Substitutions in a nanobody directed at N-(5'-phosphoribosyl)anthranilate isomerase

The target was a bacterial N-(5'-phosphoribosyl)anthranilate isomerase, with the sequence: MIVQIYSMTSVADAVATANAGADLIGVVVGETGLVPEAIEGRMAREILAAIRPRARGVALSLSDDRDEICGMVDQVEPDVLHIAAREIDPEDCAWIRTRVAPVRLLRAIAVRAGETLTEVRAHQDCVDYLMLDSGAKGLPFSGVGGETHDWTICRSVVDLTHAPVILAGGLSAENVEQAIAAVKPWGVDSFTHTDIPGQRGKKDLARVRAFIAAALRGFAAIL

The starting binder was a nanobody, numbered sequentially along its chain: QVQLQESGGGLVQPGGSLRLSCAASGSLSSLLAVGWYRQPPGKQREWVATIAQSGKTYYADSVKGRFAISRDNAKNTVYLQMNDLKPEDTAVYYCNALYRREQSWGQGTQVTVSS

All structures and effects on binding described here came from computational prediction, and none was measured in the laboratory.

With S54R in CDR2 of the binder, the predicted complex seemed more loosely bound than the starting one. S54 had formed hydrogen bonds to target E91 through both its backbone and its hydroxyl. An arginine might in principle have paired with that glutamate, but the variant could not be placed reliably on the target, suggesting that a small residue suited the position better.

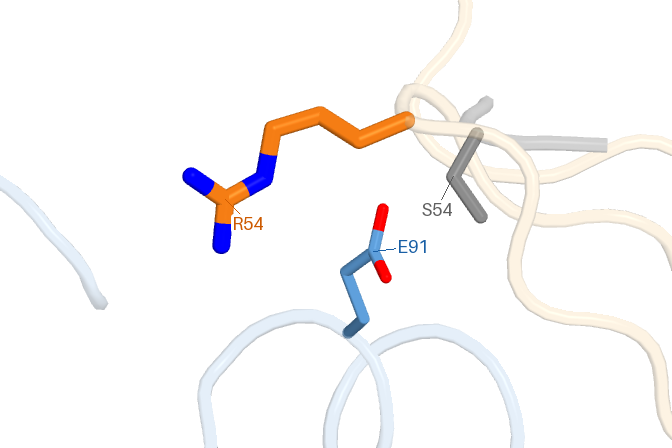
Binder substitution S54R near target E91, with the old side chain in gray, the new one in orange and the target in blue. These views use one predicted model apiece and draw its polar contacts as dashes; the text counts only contacts that most of the models share.

The CDR1 substitution A33S, also made in the starting design, was predicted to weaken binding greatly. A33 had only grazed target A94 and T98, and the serine variant had no dependable binding orientation. The added hydroxyl may have been costly to bury against this helix, although such light contacts did not account for the size of the loss.

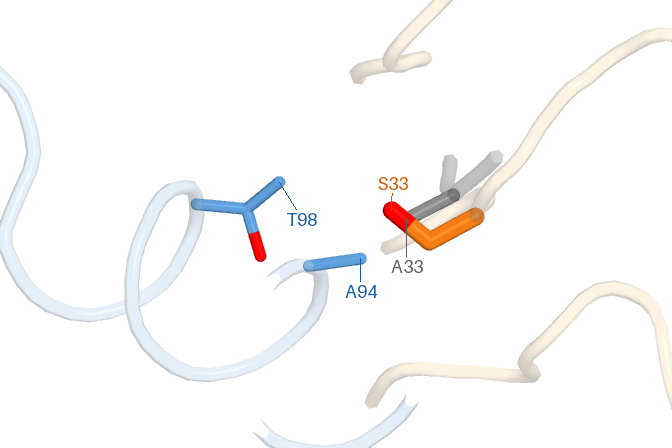
Binder substitution A33S beside target A94 and T98.

Computationally, the binder carrying Y58K in CDR2 bound unfavorably compared with the starting design. Y58 had rested against target W95, whereas the lysine variant gave no trustworthy interface. A flexible, charged chain was probably a poor replacement for an aromatic ring against tryptophan.

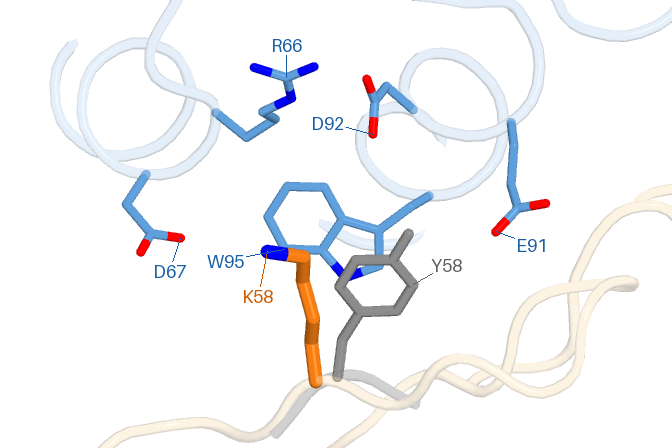
Binder substitution Y58K with target R66, D67, E91, D92 and W95.

Given K56P in CDR2, predicted binding dropped far below that of the starting design. Binder K56 had lain near target R66, so the substitution removed a potential repulsion between positive charges, yet the position of the binder became uncertain. Proline restricts the backbone and may have distorted the loop, but the loss of the lysine itself could also have mattered.

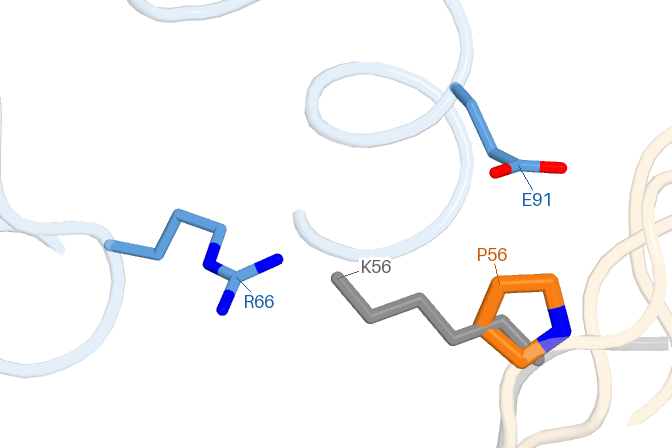
Binder substitution K56P, overlaid on the earlier design's pose, near target R66 and E91.

With R101E in CDR3, the modelled complex seemed far more loosely bound than the starting one. Binder R101 had packed against target D125, A163 and P164 and formed a hydrogen bond to the backbone of H162, while its own backbone bonded to target R97 and D125. No reliable arrangement emerged with glutamate, which presumably lacked the necessary reach and brought negative charge toward the acidic D125.

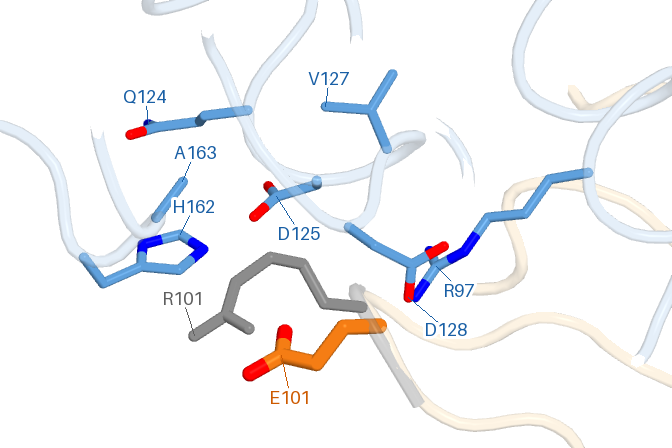
Binder substitution R101E among target R97, Q124, D125, V127, D128, H162 and A163.

Together, Y58F in CDR2 and L98T in CDR3 were predicted to weaken binding greatly relative to the starting design. Binder Y58 had contacted target W95, and L98 had lain against target A94 and R97, but the new contacts could not be assigned with confidence. The smaller, more polar threonine may have given up useful hydrophobic packing, though this design did not separate the two substitutions.

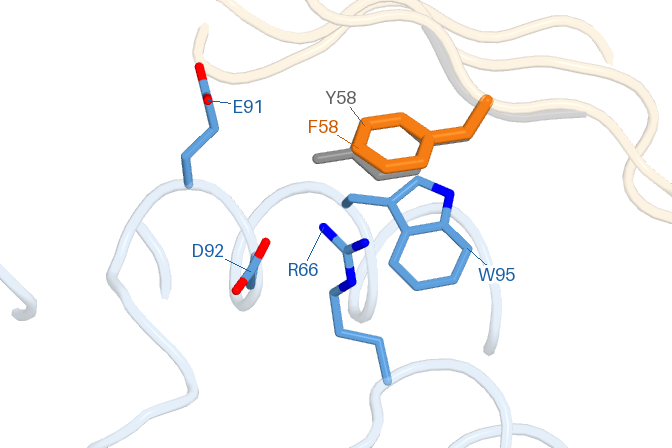
Binder substitution Y58F, overlaid on the earlier design's pose, with target R66, E91, D92 and W95.

In the calculations, the binder carrying K56L bound much less favorably than the starting design. Leucine removed the positive charge near target R66 without constraining the backbone as proline had, but again no convincing complex formed. Relieving that repulsion was evidently insufficient, and the contacts did not explain the preference for lysine.

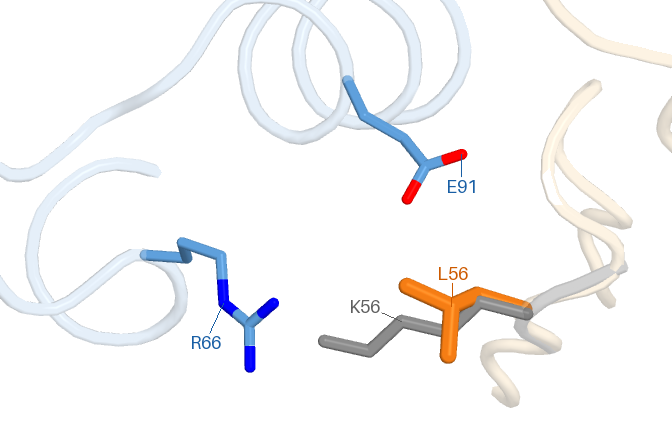
Binder substitution K56L, overlaid on the earlier design's pose, near target R66 and E91.

Given Y58Q, expected binding fell, and the starting design remained the best design so far. The packing of tyrosine on target W95 gave way to a poorly defined interface. Since neutral glutamine fell short as lysine had, loss of the ring seemed a likelier cause than charge alone.

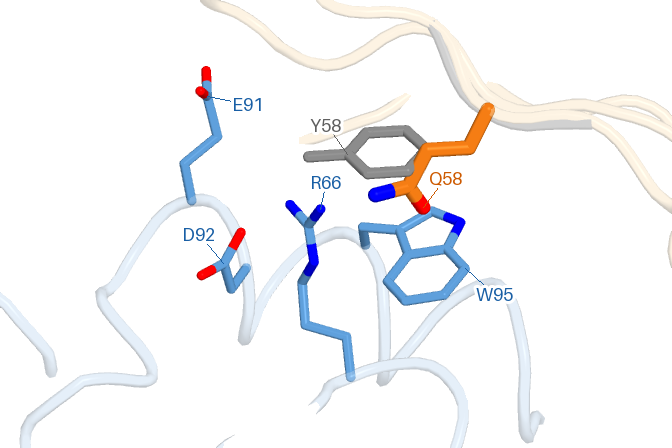
Binder substitution Y58Q, overlaid on the earlier design's pose, with target R66, E91, D92 and W95.

With S54G in CDR2 and Q103L in CDR3, the predicted complex seemed more tightly bound than the starting one. G54 kept the backbone hydrogen bond to target E91 but lacked the one from the hydroxyl. Q103 had only brushed target R97 and A101, whereas L103 packed against R97 and T98, whose nonpolar portions could suit a leucine.

Elsewhere, binder Y37 gained a hydrogen bond to the backbone of target R99, and binder K56 gained a salt bridge with target D89 and packing on E91. Binder T50 lost its hydrogen bond to target T98, and binder R100 its packing on target D125. The leucine was a plausible source of the gain, but neither substitution was tested alone. Both were carried forward.

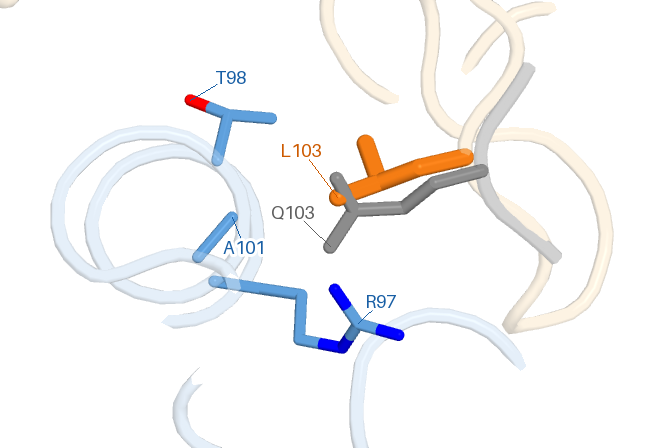
Binder substitution Q103L beside target R97, T98 and A101.

The CDR2 substitution A52V was predicted to strengthen binding over the best design so far. Alanine had packed only on target E91, while valine also reached W95, probably filling space beside the indole ring. The hydrogen bond from binder T50 to target T98 returned, and binder K56 lost its contacts with target D89 and E91 along with its proximity to R66. The valine was retained.

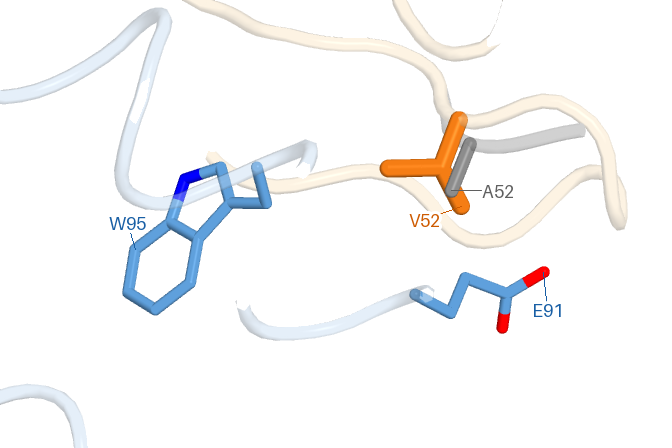
Binder substitution A52V beside target E91 and W95.

Computationally, the binder carrying R100N in CDR3 bound favorably compared with the best design so far. Both the arginine and the asparagine made only marginal contact with target D125, so the contacts offered no explanation. N100 was kept alongside V52, G54 and L103.

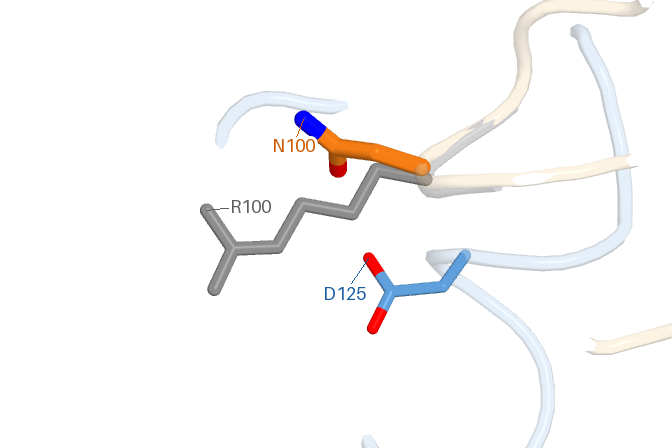
Binder substitution R100N near target D125.

Given R101N, predicted binding dropped sharply from that of the best design so far, in which binder R101 packed against target Q124, D125, V127 and A163. Asparagine preserved the hydrogen bond between the binder backbone and that of D125, and its backbone gained one to target R97, but it packed on D125 alone. As with glutamate, a shorter side chain seemed unable to span this surface, and arginine was kept.

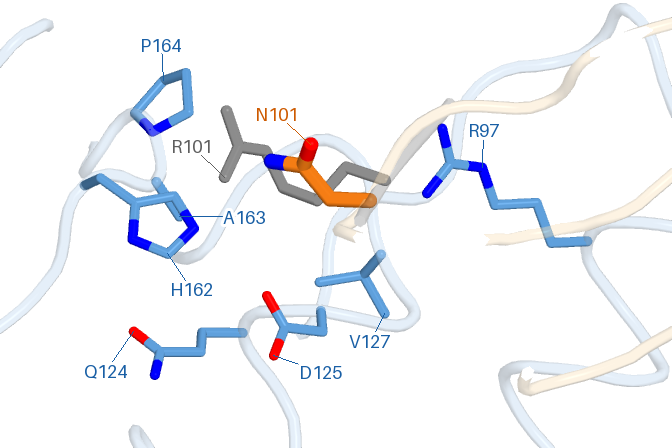
Binder substitution R101N among target R97, Q124, D125, V127, H162, A163 and P164.

With Y58D, the modelled complex seemed far more loosely bound than the best design so far. Aspartate formed a salt bridge with target R66, but it lay near the similarly charged target D67 and gave up the packing on W95. The new ion pair apparently could not make up for those costs, and the substitution was discarded.

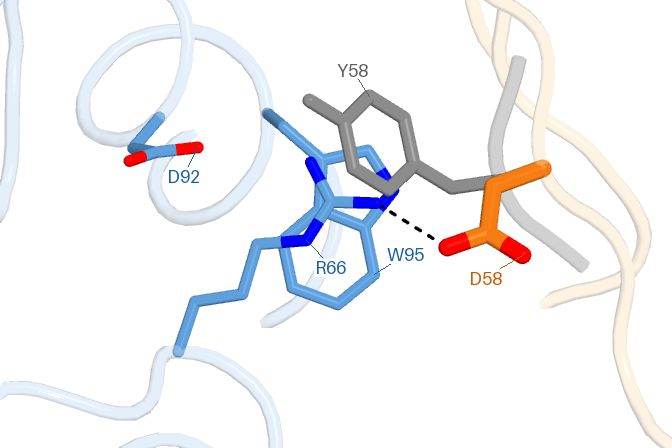
Binder substitution Y58D with target R66, D92 and W95.

The CDR3 substitutions N96D, L98I and L103I were together predicted to weaken binding greatly. In the best design so far, binder N96 had lightly touched target T98, L98 had packed on target A94, R97 and C126, and L103 on R97. The variant had no well-supported placement. A partly buried charge or the different branching of isoleucine might have been responsible, but the effects could not be separated, and none of the three was kept.

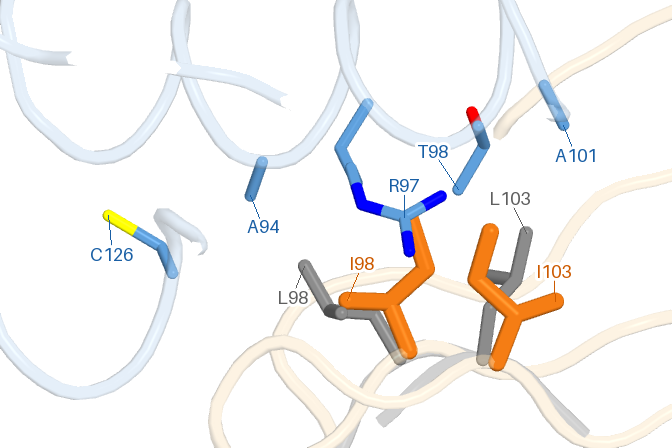
Binder substitutions L98I and L103I, overlaid on the earlier design's pose, with target A94, R97, T98, A101 and C126.

In the calculations, the binder carrying G54S, Y58F and N96L bound more favorably than the best design so far. The restored serine regained its side-chain hydrogen bond to target E91, F58 maintained the packing on target W95, and L96 settled against target T98, which asparagine had scarcely reached. All three were kept, although none could be credited individually. The tolerance of phenylalanine here suggested that L98T had been the damaging member of the earlier pair, but the surrounding sequence differed.

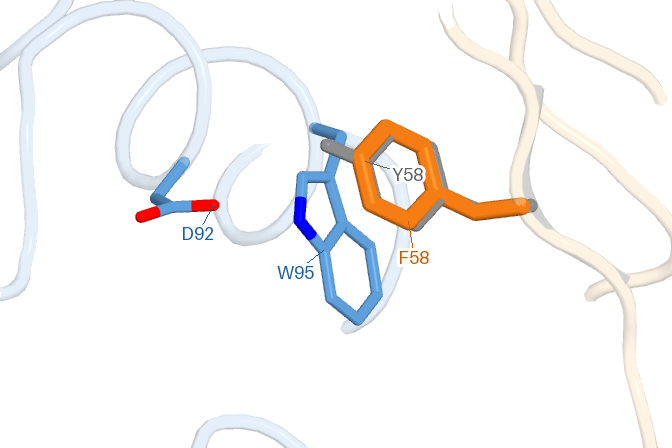
Binder substitution Y58F beside target D92 and W95.

This design was the best overall and was predicted to bind far better than the starting nanobody, with a confidently modelled interface. It carried A52V, Y58F, N96L, R100N and Q103L, giving the sequence: QVQLQESGGGLVQPGGSLRLSCAASGSLSSLLAVGWYRQPPGKQREWVATIVQSGKTFYADSVKGRFAISRDNAKNTVYLQMNDLKPEDTAVYYCLALYNRELSWGQGTQVTVSS

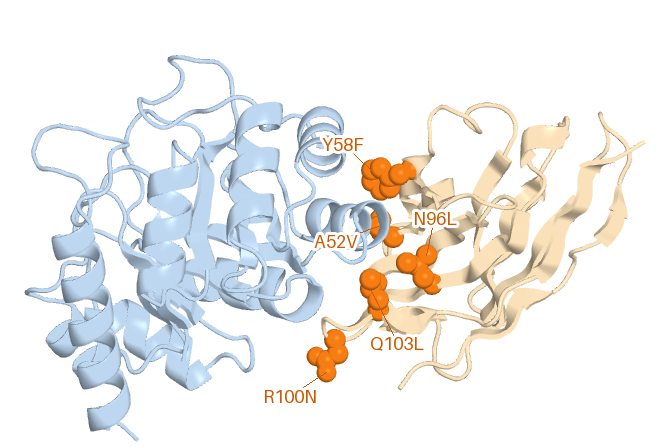
The final complex, with the target in pale blue, the binder in pale orange and the side chains that differ from the start as orange spheres.

Overall, the predictions favored a binder that covered the helical target surface from E91 to R99 with largely hydrophobic side chains. Target W95 was met by binder W47, T50, a valine at 52 and an aromatic ring at 58, while leucines at 96, 98 and 103 covered target A94, R97 and T98. Hydrogen bonds supplemented this packing, from binder S54 to target E91, from T50 to target T98, and from framework Y37 to the target backbone. Alongside, binder L32 lay on target D125 and C126, and a long arginine at 101 extended from target D125 to the loop at H162 and A163.

The predictions also preferred alanine at binder position 33, lysine at 56 and asparagine at 100, for less evident reasons. They disfavored shortening R101, replacing the ring at 58 with a charged or polar chain, and placing arginine at 54. Less certainly, because these were tested only in combination, they disfavored aspartate at 96 and beta-branched residues at 98 and 103.